# Designing a minibinder against the Deinococcus potassium transporter TrkA

Target sequence: MVEVIESTLPGVGRKYIMKLRSGGSVTVISKPDGTREMYHFKGKDDIPCDTVQFNPEEAQQFATLLGANFSKPALKEEIELVLGKLQLEWITLSEGVSCVGHTLGELNLRALTGASVIAIMRGDEAIPNPQVSEVLQLGDTLVLIGNDLQIKKASVLLM

Starting binder: DELYRLVLAAIAVFYKKVSKAGEPYFESQAEELLRELMNGGDVDEIFNKFLKVFMKYMKYLEAQ

The two are predicted to dock like this:
């Protein structure tokens, strides 16, 4: 259990003190202008061994870094729990494919397969979230998202 | 928001894919994009960055 002592400093801002299990403490002063001052104390000394000042943007980013649960095992586990069995695949339209020259809307991929086209890669360019009026061209790569069955259905339709 | 969820899903699925494939460069790129998204970054801008990374990955696989 981590305890944080909070108090208001009139004319200065809010003061937060957190004792560290490793020893010492960290004091954060949050000023009205959004800046933060952080002081690290080793043991019971009245003089901090280190001080840091953050502007509001730096403080937000630092809080994110400290609170982030992005270790590789934890990130992978969290992603799998949220996403289920979604797949991301791509299919390049080759010569002879019947959908070339037709619009994305005429293809009707979502209704026929359940898969979604999230982008079209054309040469060195990407068309994010393409409109149904987008005309499919030879050499386009369709970027698809869906489950295994939806992707398999889409690949049959696009070949 | 619908776009946010789409972009989150796309990057997360890509991250899973490149992690399983043992691709540390693309894994690191995907991880950074997820951090930007979860930190409230501009969704459209992040999606465009993702698509550029994804295009590099496709070309990387073609070159193997």
């Amino acid at each position: 259990m981590v305890e944080v002592i909070e108090s208001t400093l009139p004319g200065v801002g809010r003061k937060y003190i957190m004792k560290l299990r490793s020893g010492g403490s960290v004091t954060v002063i949050s000023k009205p202008d959004g800046t933060r001052e952080m002081y690290h104390f080793k043991g019971k000394d009245d003089i901090p061994c280190d001080t840091v000042q953050f502007n509001p943007e730096e403080a937000q980013q630092f809080a994110t870094l400290l609170g982030a649960n992005f270790s590789k095992p934890a990130l992978k586990e969290e992603i799998e729990l949220v996403l289920g069995k979604l797949q991301l695949e791509w299919i390049t339209l080759s010569e002879g494919v019947s959908c070339v020259g037709h619009t994305l809307g005429e293809l009707n991929l979502r209704a026929l397969t359940g898969a979604s086209v999230i982008a079209i890669m054309r040469g060195d360019e990407a068309i994010p979230n393409p409109q149904v009026s987008e005309v499919l061209q030879l050499g386009d790569t369709l970027v698809l998202i869906g489950n295994d069955l939806q992707i398999k259905k889409a690949s049959v339709l696009l070949m | 928001d619908e776009l946010y969820r789409l972009v989150l899903a796309a990057i997360a699925v890509f991250y899973k894919k490149v992690s399983k494939a043992g691709e540390p460069y693309f894994e690191s790129q995907a991880e950074e994009l997820l951090r930007e998204l979860m930190n409230g970054g501009d969704v459209d801008e992040i999606f465009n960055k993702f698509l550029k990374v994804f295009m590099k990955y496709m070309k990387y696989l073609e070159a193997q």

All structures and binding effects here are computed from modelled interfaces, not measured.

## 1. F14V+S19D

Would F14V+S19D likely compromise the binder's hold on the target? Unlikely; the predicted hold stays about the same. Valine still rests against target Leu88, as phenylalanine does, and Asp19 forms a salt bridge with target Lys76 where serine has no steady partner. With no net gain, the starting design stays.

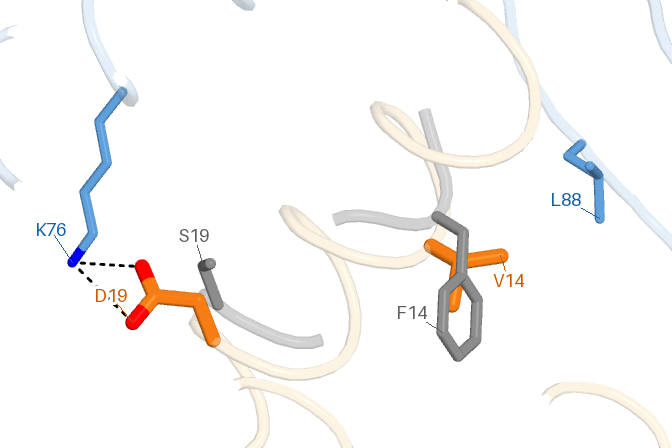
F14V+S19D beside target Lys76 and Leu88, with old side chains gray, new ones orange and target residues blue. Here and below, any dashes link polar atoms that lie close in one sampled model; some don't hold up in repeat predictions, and the text doesn't count them.

## 2. L6A+E27D+L51F

Is L6A+E27D+L51F a poorer binder than the starting design? Yes, it is predicted to be far poorer, with no reliable bound arrangement. The mutations shorten the side chains meeting target Ile118 and Lys72, and enlarge the leucine nestled among target Ala119, Met121, Ala126 and Pro128. Crowding there is plausible, but any of the three could be responsible.

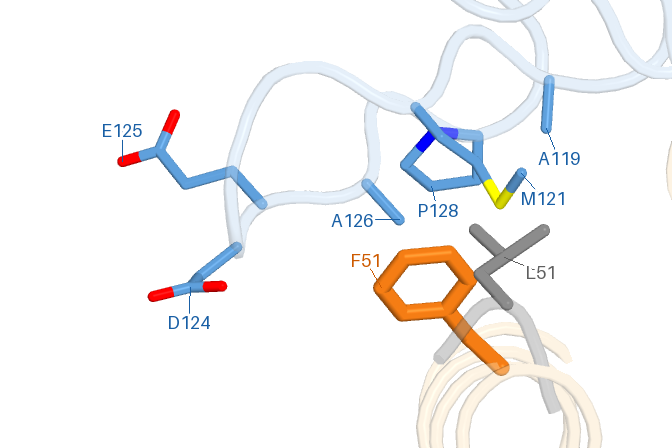
L51F near target Ala119, Met121, Ala126 and Pro128.

## 3. K16R

Is K16R harmful or helpful to the complex? Helpful, by prediction. Lys16, on the binder's first helix, only grazes target Glu80 and Gly84. Arginine lies against target Leu83 and hydrogen-bonds to the backbone of Gly84 and Leu86. Its broad tip offers several hydrogen-bond donors, which probably suits this loop's carbonyls. This mutant becomes the best design so far.

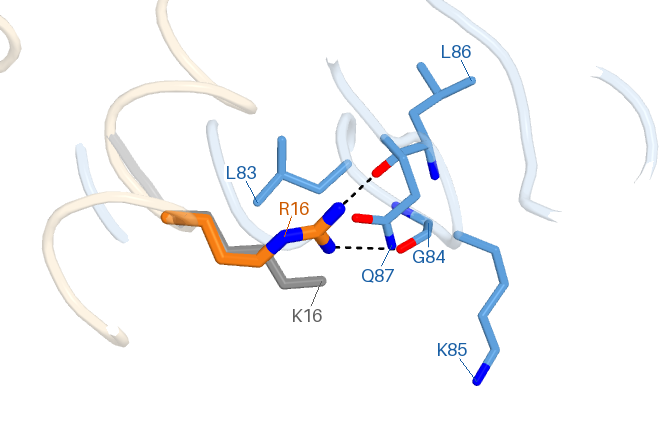
K16R beside the target stretch from Leu83 to Gln87.

## 4. A9N+F54I

Would A9N+F54I weaken the binder's grip? Unlikely; the grip would probably tighten. Asn9, like alanine, only brushes the target. Ile54, on the third helix, keeps target Trp90 and Met121 but gives up Leu88 and Val143, while binder Lys17 gains a hydrogen bond to the target's Leu88 backbone. A smaller residue 54 may let the binder settle differently, though neither mutation is tested alone. Both carry forward.

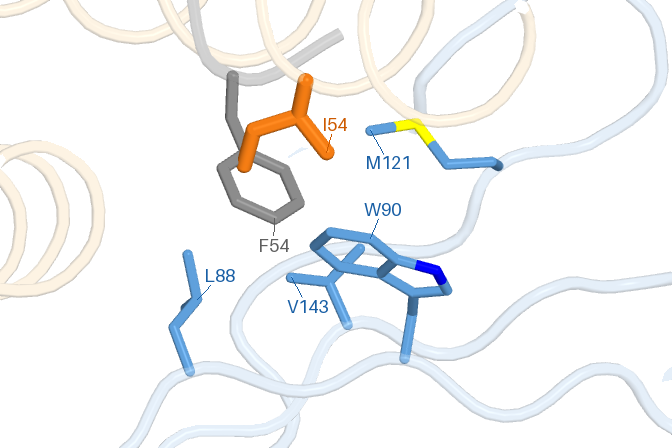
F54I among target Leu88, Trp90, Met121 and Val143.

## 5. L6I

Does L6I bind more poorly than the best design so far? No, the two are predicted to be equivalent. Leucine and isoleucine both lean on target Ile118, so this hydrophobic contact seems indifferent to branching. Leu6 stays.

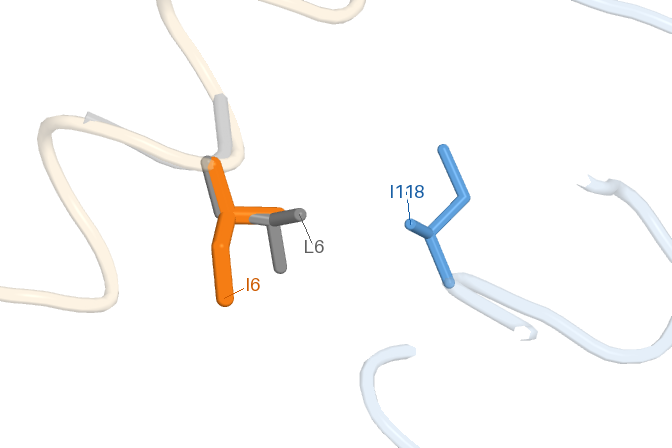
L6I next to target Ile118.

## 6. K59H

Does K59H harm or help the complex? Neither; its computed effect is roughly neutral. Histidine loses the lysine's salt bridge to target Asp124, while binder Glu27 gains one to target Lys76. The original bridge may be worth little, or its loss may be offset. Lys59 stays.

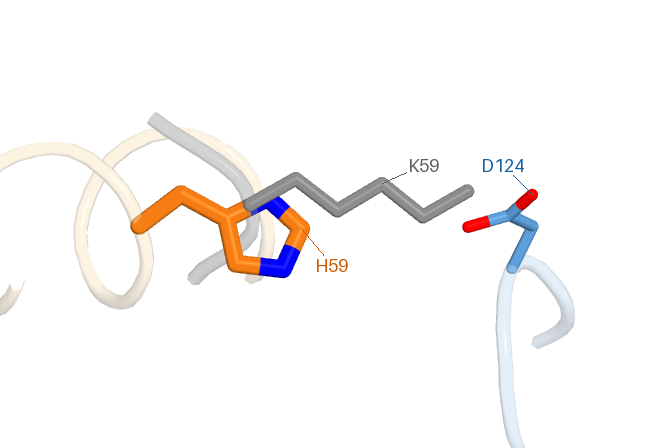
K59H near target Asp124.

## 7. F47W

Would F47W compromise the hold on the target? Yes, the predicted loss is large. Tryptophan meets the same target residues as phenylalanine, Ile118 and Pro128, but binder Phe14 loses target Leu88. The larger ring may nudge the binder out of position, although the contacts alone hardly explain so steep a drop.

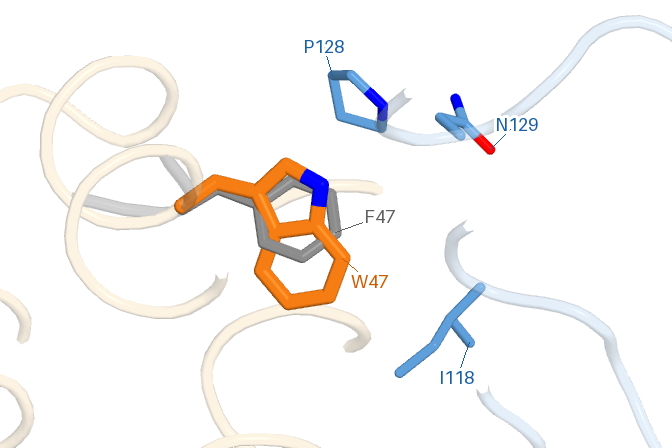
F47W beside target Ile118, Pro128 and Asn129.

## 8. A12F+M58Y

Is A12F+M58Y a poorer binder than the best design so far? Yes, far poorer in the prediction. Phe12 adds target Phe70 and Ile79 to alanine's contact with Leu83. Tyr58 keeps methionine's partners and hydrogen-bonds to target Thr92. Elsewhere, however, binder Arg16, Lys17 and Phe47 each lose a contact. One or both rings may disturb the wider fit despite touching more locally.

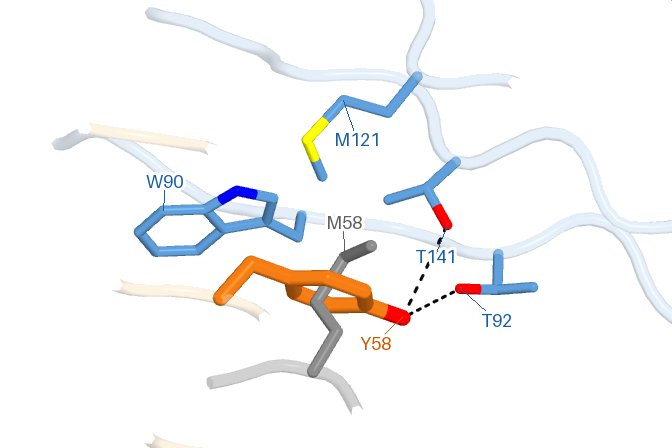
M58Y with target Trp90, Thr92, Met121 and Thr141.

## 9. R35Q

Is R35Q harmful or helpful? Neither, as modelled. In this comparison, neither arginine nor glutamine at this second-helix position holds a steady target contact, which probably explains the indifference. Arg35 stays.

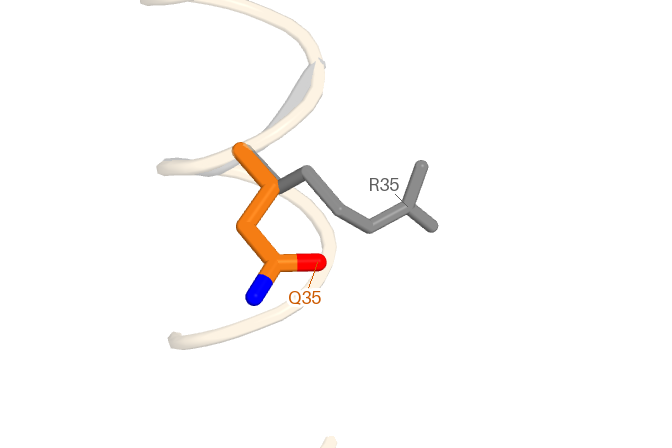
R35Q, with no target residue close enough to be drawn.

## 10. R16T+I54L

Would R16T+I54L loosen the binder's hold? Unlikely; the hold probably stays the same. Threonine is too short to keep arginine's hydrogen bonds to the target backbone, while Leu54 adds target Val143 to Trp90 and Met121. A loss and a gain may be cancelling. Neither mutation is kept from this mutant.

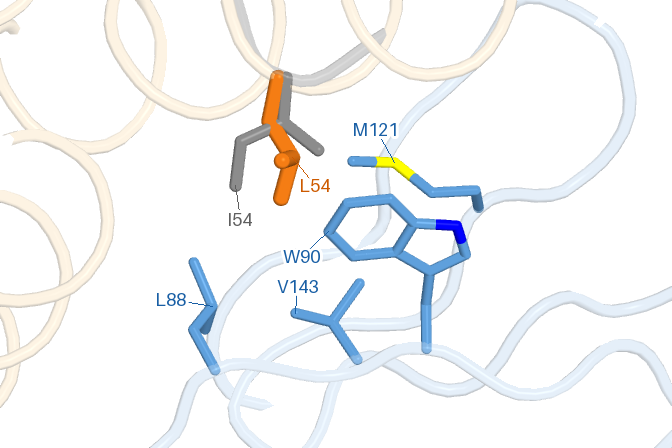
I54L among target Leu88, Trp90, Met121 and Val143.

## 11. L8Y+V13L+I54L

Is L8Y+V13L+I54L a poorer binder than the best design so far? No, it is predicted to bind better. Leu13 keeps valine's contacts with target Leu83, Leu86, Gln87 and Leu88 and extends to Ile145. Leu54 again reaches target Val143, this time with binder Arg16 in place, while Tyr8 merely skims target Glu78. Fuller hydrophobic packing is a likely reason, though no single mutation can be credited. All three carry forward.

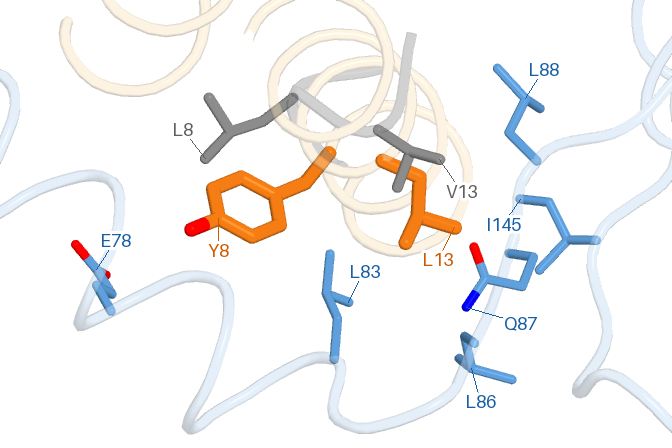
V13L and L8Y with target Glu78, Leu83, Leu86, Gln87, Leu88 and Ile145.

## 12. E27S

Does E27S harm or help the complex? Neither; it is predicted to be about neutral. Serine gives up glutamate's salt bridge with target Lys76 and finds no replacement. Such pairs often contribute little when water competes for both charges, which may apply here. Glu27 stays.

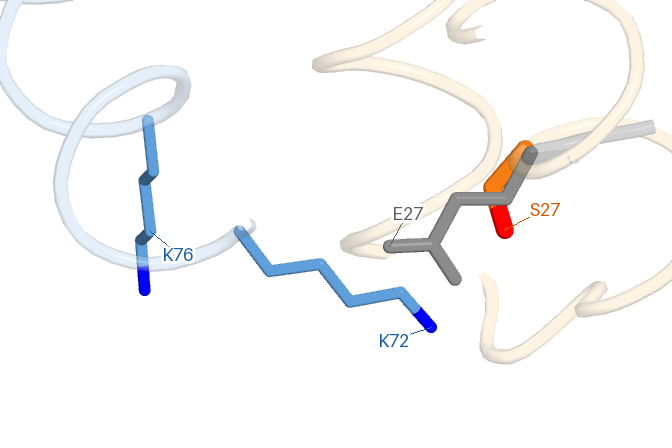
E27S near target Lys72 and Lys76.

## 13. F47M+M58I

Would F47M+M58I compromise the grip on the target? Unlikely; the modelled grip barely changes. Met47 covers target Pro128 as phenylalanine does, and Ile58 keeps target Trp90 and Met121 while losing Thr141. Both sites seem to accept another hydrophobic residue of no greater bulk. The best design so far stands.

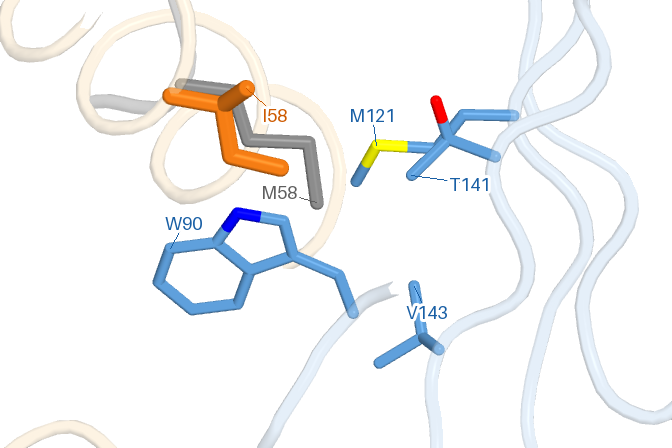
M58I with target Trp90, Met121, Thr141 and Val143.

## 14. L13Y+R35V

Does L13Y+R35V bind more poorly than the best design so far? Yes, it is expected to. Tyr13 keeps most of leucine's partners but loses target Gln87, and neighboring binder residues 9, 12 and 14 each shed a contact. Val35 cannot make the hydrogen bond that arginine now offers the target's Phe70 backbone. Tyrosine may be too bulky, but the two effects cannot be separated.

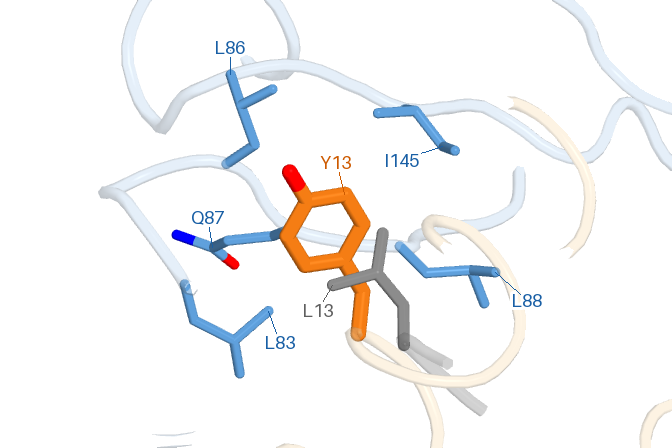
L13Y among target Leu83, Leu86, Gln87, Leu88 and Ile145.

## 15. N9R+Q29E+M55R

Is N9R+Q29E+M55R harmful or helpful? Neither; the prediction is roughly neutral. Arg9 trades target Leu83 for Leu86 and Ile145, and residue 29 has no steady partner either way. Arg55 keeps methionine's contact with target Met121 and hydrogen-bonds to the backbone from Gly123 to Glu125, but binder Lys59 loses its bridge to Asp124. These exchanges may balance out, and none is kept.

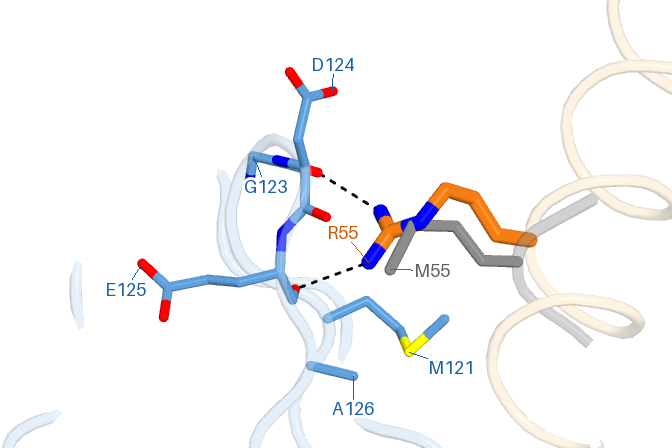
M55R beside target Met121 and the stretch from Gly123 to Ala126.

## 16. E27A+L34F+M58E

Would E27A+L34F+M58E compromise the binder's hold? Yes, it likely would. Ala27 drops the bridge to target Lys76, a loss that serine tolerates, and Phe34 meets target Leu75 as leucine does. Glu58 hydrogen-bonds to target Thr141 but loses Met121, and binder Leu51 and Leu61 also lose hydrophobic contacts. A charge on this greasy patch is the likeliest cause, though it is not tested alone.

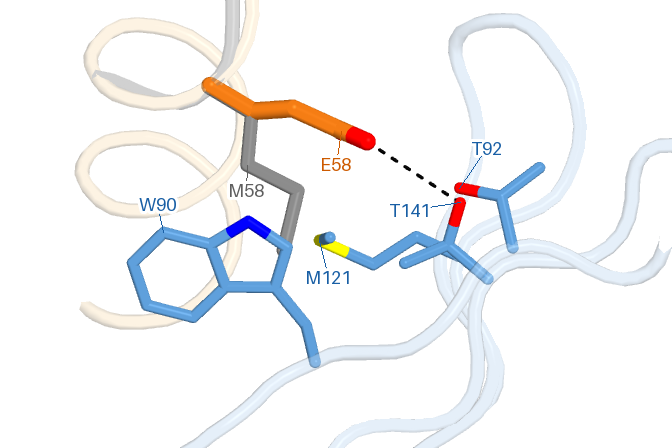
M58E with target Trp90, Thr92, Met121 and Thr141.

## What the predictions favor

The best design overall is mutant 11, which differs from the start by L8Y+A9N+V13L+K16R+F54L. It has a confidently modelled interface and is predicted to bind far better than the starting design.

Final binder: DELYRLVYNAIALFYRKVSKAGEPYFESQAEELLRELMNGGDVDEIFNKFLKVLMKYMKYLEAQ

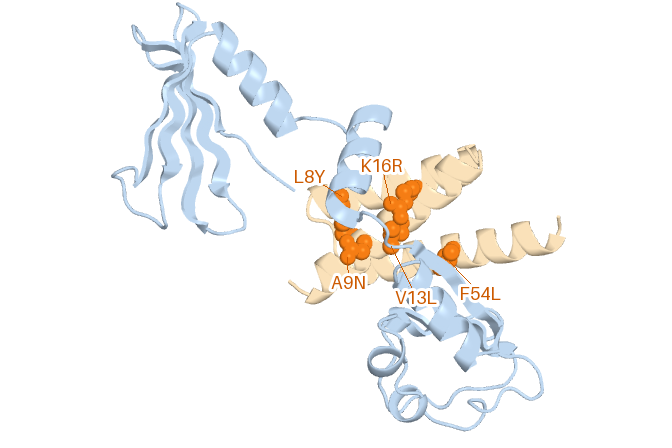
The final complex, with the target pale blue, the binder pale orange and side chains that differ from the start as orange spheres.

The predictions favor medium-sized hydrophobic side chains at the heart of the interface. On the binder's first helix, Leu13 fills the patch formed by target Leu83, Leu86, Leu88 and Ile145. On the third, Leu51, Leu54 and Met58 cover the surface around target Trp90 and Met121, with phenylalanine or methionine at 47 against Pro128.

Among polar residues, the clearest preference is for binder Arg16, which reaches the target backbone at Gly84 and Leu86. The salt bridges from binder positions 27 and 59 appear individually dispensable.

Above all, the predictions argue against tryptophan at binder position 47. More tentatively, since these changes come only in combination, they disfavor aromatic rings at 12, 13, 51 and 58, and a negative charge at 58. This target seems to reward a snug fit more than added bulk.